User: The target is sarcosine oxidase subunit gamma from Sphingomonadales.

Target sequence: MPDAPDMPGWCRFDTGLAVAKIHITGGADVPGRLAAALGIDTPAPNRFTGNDDIALAAIAPGEWLLTGSGESVTEAMRRAEGIEDATVLAIDLTHGRTALRLEGPEGRDWLAAFTPLDLRPERLPTGAAVRTRLADIGVFIARTGEAPAFLLIVDQSYASHLRHLLS

Starting minibinder: GDYDESVFIITLPSGSTFRVVVEEDDDYTWIDTYDLDDDDAVVAVYYVQPEEEVVNWWLEDNDGNYYELRLSDGELTVQ

The predicted pose of the binder on its target:
Amino acid sequence: MPDAPDMPGWCRFDTGLAVAKIHITGGADVPGRLAAALGIDTPAPNRFTGNDDIALAAIAPGEWLLTGSGESVTEAMRRAEGIEDATVLAIDLTHGRTALRLEGPEGRDWLAAFTPLDLRPERLPTGAAVRTRLADIGVFIARTGEAPAFLLIVDQSYASHLRHLLS
Amino acid sequence: GDYDESVFIITLPSGSTFRVVVEEDDDYTWIDTYDLDDDDAVVAVYYVQPEEEVVNWWLEDNDGNYYELRLSDGELTVQ
């Protein structure tokens, strides 16, 4: 849902972003097999990897967040579900999530005011992907650029609260 | 409740030490992790919804090793 024209210049809602969660239990070398199925490098714990079409974040053991265009995410979910000798659950969350992109030092400073997480580059480098707290809201945060830049994803039920924090 | 809080002090096999604070509210179980070897820097803030019985996440020590943490039935364990 786009915001009114009075949004800060350092942020924007990414209304075109598709989001899916992938849970896998059992199996051997699941992170490597998932990455191979998707044609990307294996993300390390609390990191993301990707290609031009998708990004895959390892957010907890056996749990990944997948983002990208709707077509690319749908195809990636299908590929993940083809993994054998493991229990795979892929859930499309696109209509249940709100995505916000933050740019530059102003975006970082706003983020720092609402999360207790240490945002220093040595603690949250480019490529980091974690679930954390933004005020009283559970949030996924990925550091996407050195400038800096961040992607934030929250449950859509908290979209109004998030908009309030931006005002 | 908004004041229900459990505090754990853990020492990873590497020797790195952390304070893990678990706080429950109506919407989440919050897990804030402080690096006791780096001025209580908050190195992870994790959450789950209250209905989940088992919570798993990662903690990276100061040497770059990853450990799986598990909270179940009020007990914190390191994998």

Model: All structures and binding outcomes here are computational estimates, and none has been measured.

User: What does Y28T+W57F do to the binder?

Model: Predicted affinity is about the same, so the starting design remains the current lead. In strand 3, binder Tyr28 rests against target Ile137, Gly138 and Tyr158 and hydrogen-bonds to the Gly138 backbone. The shorter threonine gives all this up, and the contacts don't explain why that is tolerated. Binder position 57 only grazes the target with either ring.

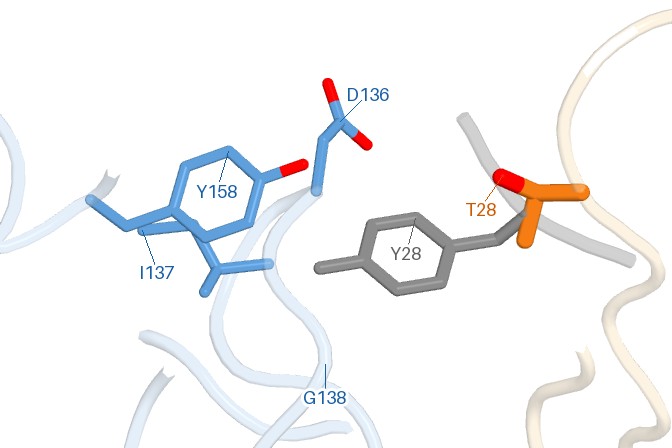
Y28T beside target Ile137, Gly138 and Tyr158, with the old side chain gray, the new one orange and target residues blue. Dashes in these pictures mark polar contacts in a single prediction; the text counts only contacts that most of the models share.

User: What about W30Y+D32Y+Y66W?

Model: The calculation strongly disfavors this mutant. In the current lead, Trp30 covers target Arg133 and Asp136 through Gly138, Asp32 pairs with target Arg133, and Tyr66 hydrogen-bonds to the backbone of target Pro45. The swaps shrink a ring, remove a charge and drop a hydroxyl, but the mutant cannot be placed reliably, so the cause is unresolved.

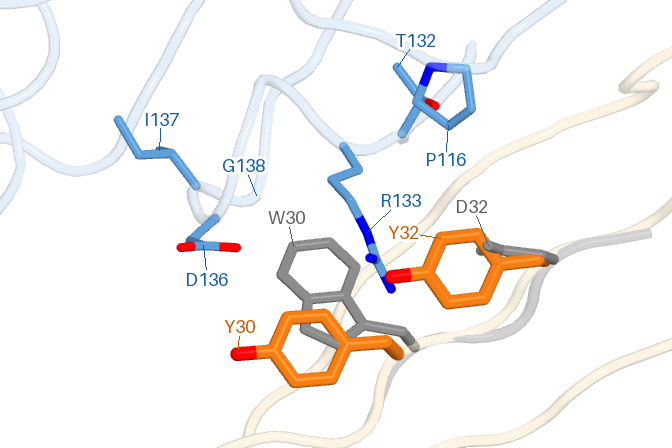
W30Y+D32Y laid onto the earlier design's pose, near target Arg133, Asp136 and Ile137.

User: And Y47Q+E68T?

Model: Predicted binding hardly changes, and the current lead stays. Binder Tyr47, in strand 4, lies across target Arg131, Thr132, Gly138 and Val139, whereas glutamine keeps only Gly138. In strand 6, threonine at 68 nearly loses touch with target Pro61. The interface thins without an evident cost.

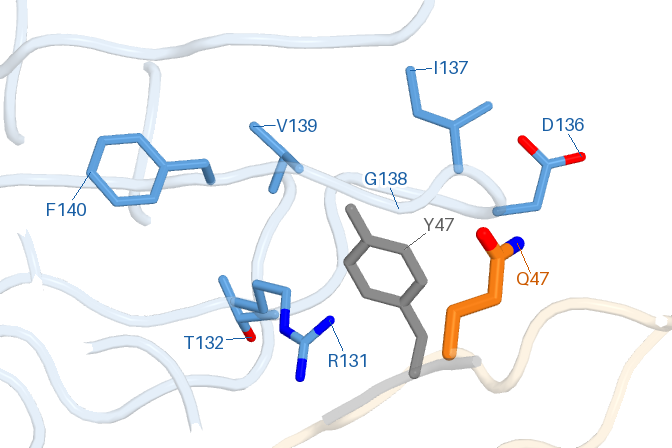
Y47Q near target Arg131, Thr132, Gly138 and Val139.

User: How does D27H+W30Y fare?

Model: The calculation has no real preference, so neither swap is kept. Histidine loses the hydrogen bond from binder loop residue Asp27 to target Tyr158. Tyrosine at 30 merely brushes target Arg133, leaving the rest of the tryptophan's patch. These losses don't account for the level result.

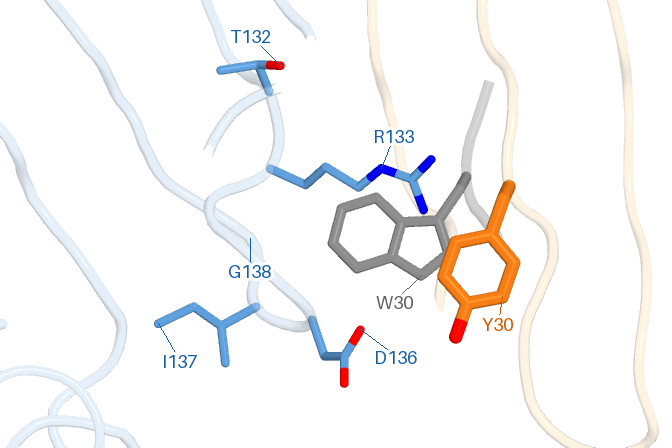
W30Y beside target Arg133, Asp136, Ile137 and Gly138.

User: What happens with V45I+W58Y?

Model: This mutant is predicted to bind more tightly and becomes the current lead. In strand 4, isoleucine keeps valine's packing against target Thr132 and Arg133 and, one carbon larger, also reaches Pro116 and Leu117. In strand 5, tyrosine takes over tryptophan's place against target Pro45 and Ile59 through Pro61, and also meets target Asn46. Added nonpolar burial may help, but neither swap is tested alone.

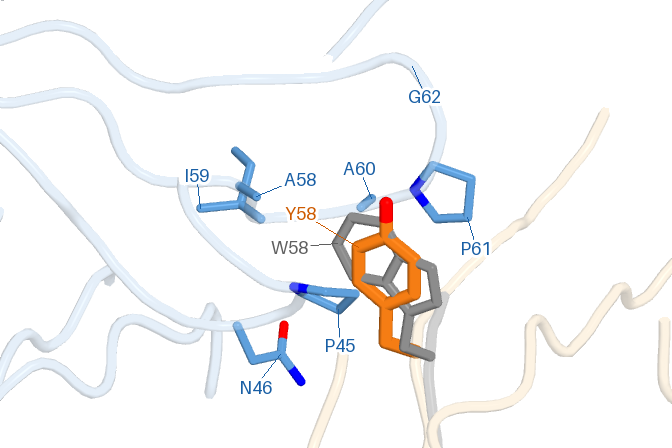
W58Y among target Pro45, Asn46, Ile59, Ala60 and Pro61.

User: And Y46D+Y47F?

Model: Predicted affinity increases, and both strand 4 swaps carry forward. Binder Tyr46 hydrogen-bonds to target Arg131, and aspartate turns this into a salt bridge, plausibly a better match for the positive charge. Binder Phe47 keeps tyrosine's packing partners, while its backbone hydrogen-bonds to that arginine. Elsewhere, binder Glu52 pairs with target Lys21, while binder Asp32 and Asp35 lose their salt bridges, so the gain has no single clear source.

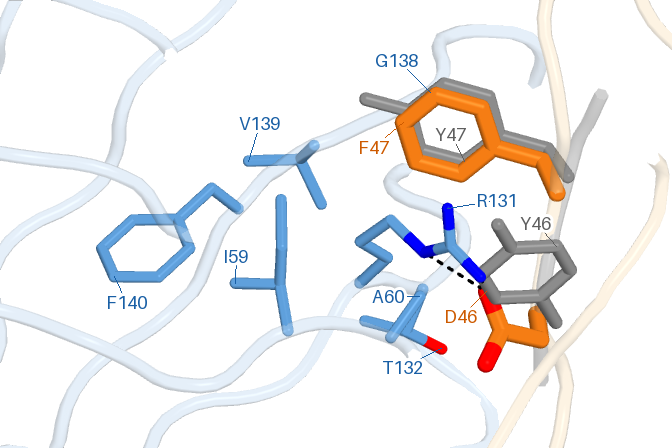
Y46D+Y47F near target Arg131, Thr132, Gly138 and Val139.

User: What does D27N+D32I+P50A give?

Model: It is favored by the calculation and becomes the current lead. The swapped binder residues do little directly: Asn27 loses the hydrogen bond to target Tyr158, Ile32 just skims target Arg133, and loop position 50 stays off the interface. The benefit may be indirect, since binder Glu23 now pairs with target Arg133, while binder Trp30 and Asp35 regain target Ile137 and Arg123, respectively.

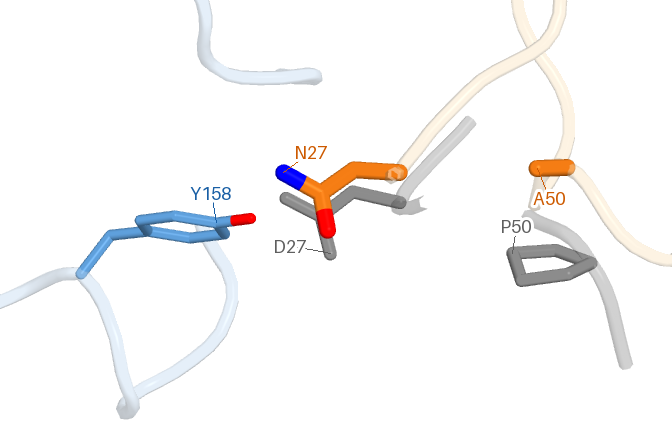
D27N+P50A, shown with target Tyr158.

User: How about N27E+I45R+Y58Q?

Model: Predicted affinity decreases sharply, and no trustworthy complex emerges. Arginine replaces binder Ile45 with a long, charged chain where the target presents nonpolar Pro116 and Leu117 and positive Arg133. Glutamine removes the binder's ring from the patch around target Pro61, while Glu27 adds charge at the rim. Either of the first two changes could plausibly disrupt the fit.

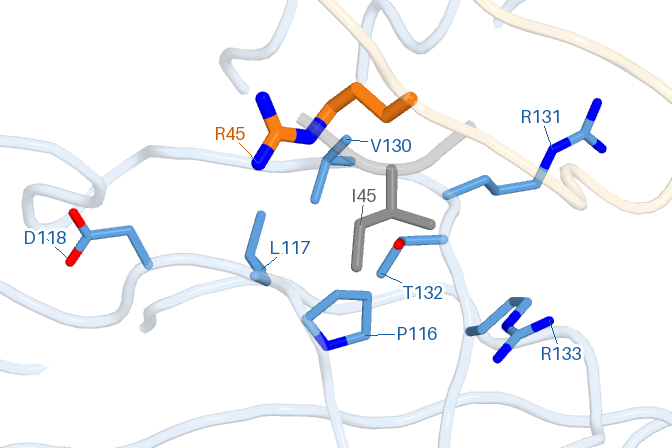
I45R near target Pro116, Leu117, Thr132 and Arg133.

User: And I10L+F47Y+Y66S?

Model: Predicted binding is essentially unchanged, so the current lead stands. Binder position 10 makes no lasting target contact either way. Tyrosine at 47 keeps most of phenylalanine's partners but misses target Val139. Serine at 66 still touches target Pro45 without the hydrogen bond, suggesting that bond is dispensable.

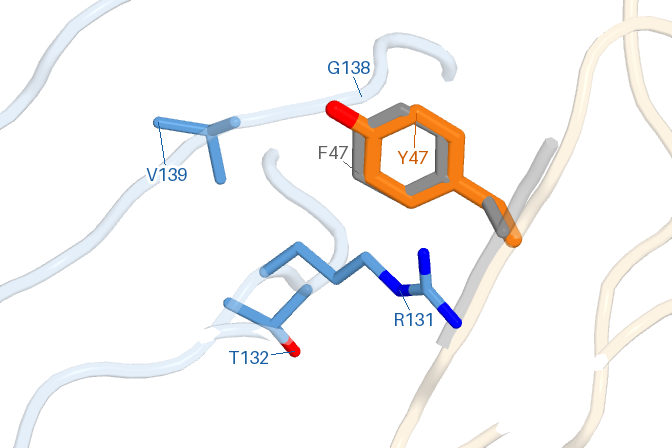
F47Y against target Arg131, Thr132, Gly138 and Val139.

User: What comes of V42Q+N56F?

Model: The calculation rates it level with the current lead, which stays. Binder loop residue Val42 nestles against target Pro116 and Leu117 and pairs backbones with Asp118, whereas glutamine only grazes Pro116. Phenylalanine at 56 preserves asparagine's contact with target Pro61 and its hydrogen bond to target Arg131, which uses the binder's backbone and so may suit various side chains.

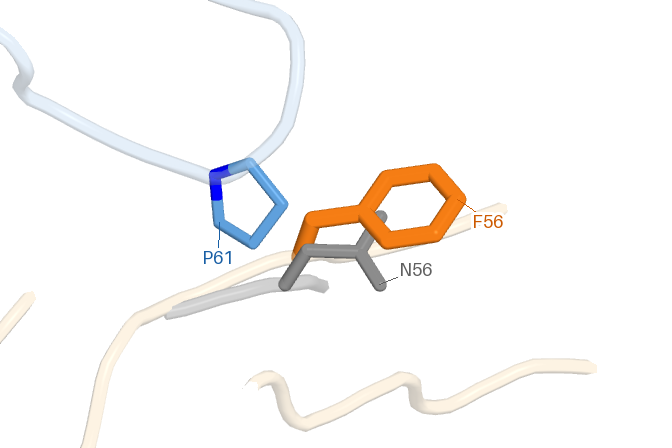
N56F beside target Pro61.

User: What about W30F+A44L+D46S?

Model: This mutant is predicted to bind more weakly and is dropped. The smaller ring at binder position 30 no longer reaches target Asp136, and neutral serine at 46 forfeits the salt bridge to target Arg131. Leucine at 44, like alanine, makes only glancing contact. Lost charge pairing and reduced ring coverage are both plausible causes.

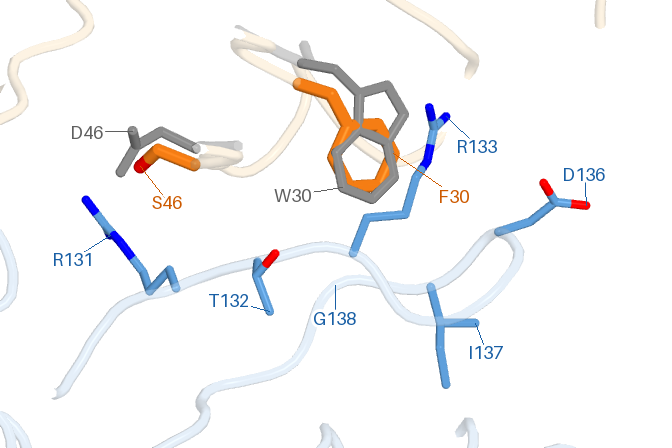
W30F+D46S near target Arg131, Arg133, Asp136 and Ile137.

User: And A44M+I45L+E68A?

Model: The calculation disfavors it. Binder Leu45 keeps target Pro116 and Arg133 but stops packing against Leu117 and Thr132, although its backbone hydrogen-bonds to the latter. Isoleucine, branched nearer the backbone, may fit this surface better. Binder Met44 finds no lasting partner, and Ala68 still meets target Pro61. Two salt bridges also disappear elsewhere, so leucine cannot take sole blame.

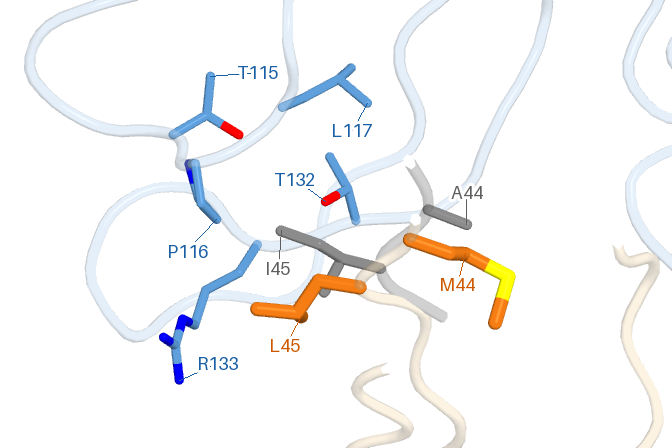
A44M+I45L beside target Pro116, Leu117, Thr132 and Arg133.

User: How does A41G+V42K do?

Model: Predicted affinity holds about steady, and neither swap is adopted. Both loop positions lose touch with the target, including the backbone pairing of binder Val42 with target Asp118. New hydrogen bonds from binder Asn27 and Ile45 to target Tyr158 and Thr132 may compensate.

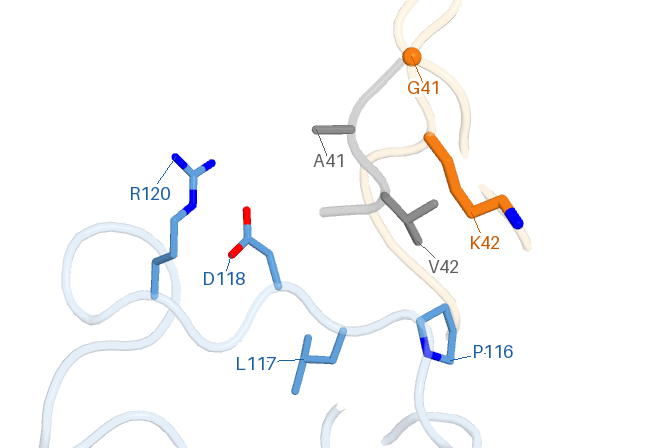
A41G+V42K near target Pro116, Leu117, Asp118 and Arg120.

User: What happens with W30Y+N62E?

Model: It is predicted to bind far more weakly. Tyrosine loses tryptophan's whole patch on target Arg133 and Asp136 through Gly138, and neighboring binder Tyr28 loses its hydrogen bond to target Gly138. Loop position 62 gives up only a faint contact with target Arg123. Losing the broad indole seems the likelier cause, but W30Y is tolerated alongside D27H in the starting design, so its cost would have to depend on context, and N62E may contribute.

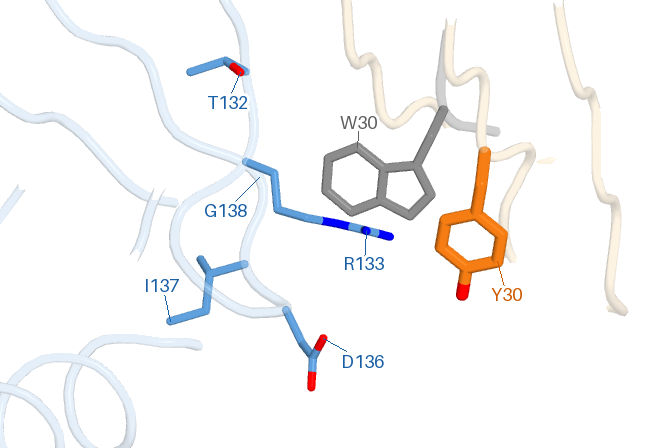
W30Y with target Arg133, Asp136, Ile137 and Gly138.

User: And Y28N+N56T+N62E?

Model: Predicted affinity decreases, leaving the current lead in place. Binder Tyr28 lies against target Ile137 and Gly138 and hydrogen-bonds to Gly138 and Tyr158, while the small asparagine only brushes target Asp136. Binder Thr56 preserves that position's contacts, and Glu62 again has none. Ring loss may matter here, although the earlier Y28T mutant tolerates it and N62E is never tested alone.

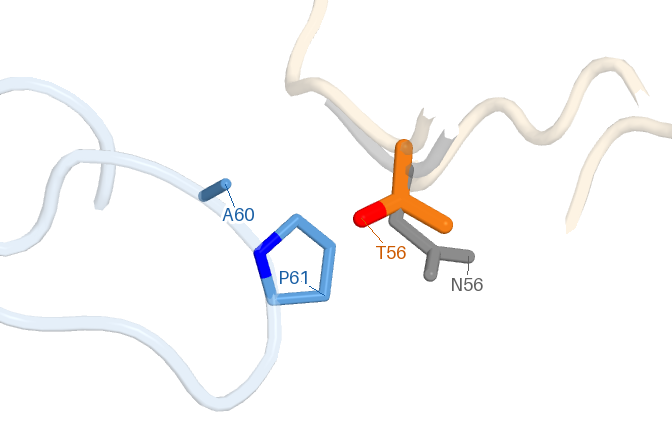
N56T beside target Ala60 and Pro61.

User: Which design comes out best overall?

Model: The one carrying D27N+D32I+V45I+Y46D+Y47F+P50A+W58Y. It is predicted to bind far more tightly than the start, with a confidently modelled interface.

Final sequence: GDYDESVFIITLPSGSTFRVVVEEDDNYTWIITYDLDDDDAVVAIDFVQAEEEVVNWYLEDNDGNYYELRLSDGELTVQ

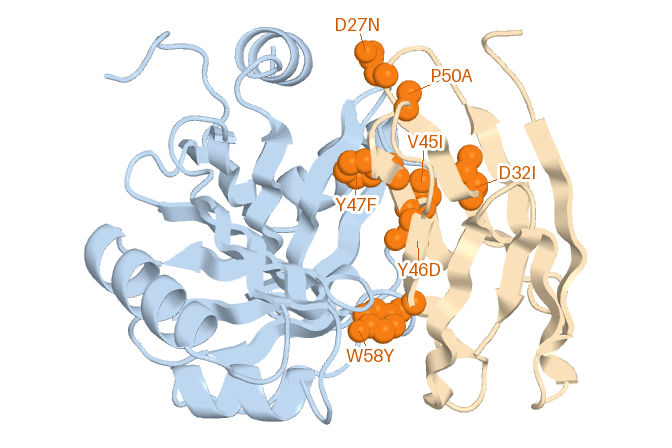
The whole final complex, with the target pale blue, the binder pale orange and side chains that differ from the start as orange spheres.

User: What does this target want from a binder?

Model: The predictions favor a sheet that offers nonpolar and aromatic side chains, with acids facing the target's arginines. Binder strand 4 supplies Ile45 for target Pro116 and Leu117, Asp46 for target Arg131, and Phe47 for target Gly138 and Val139. On one side, binder Trp30 and Tyr28 cover the area around target Ile137. On the other, binder Tyr58 spans target Pro45 and Pro61. Binder Glu23, Asp35 and Asp38 pair with target Arg133, Arg123 and Arg120.

Binder positions 42 and 56 appear permissive. The disfavored mutants suggest avoiding arginine or leucine at 45, loss of the acid at 46, smaller rings at 30, and amides in place of the rings at 28 and 58. Each caution is an inference from swaps made together.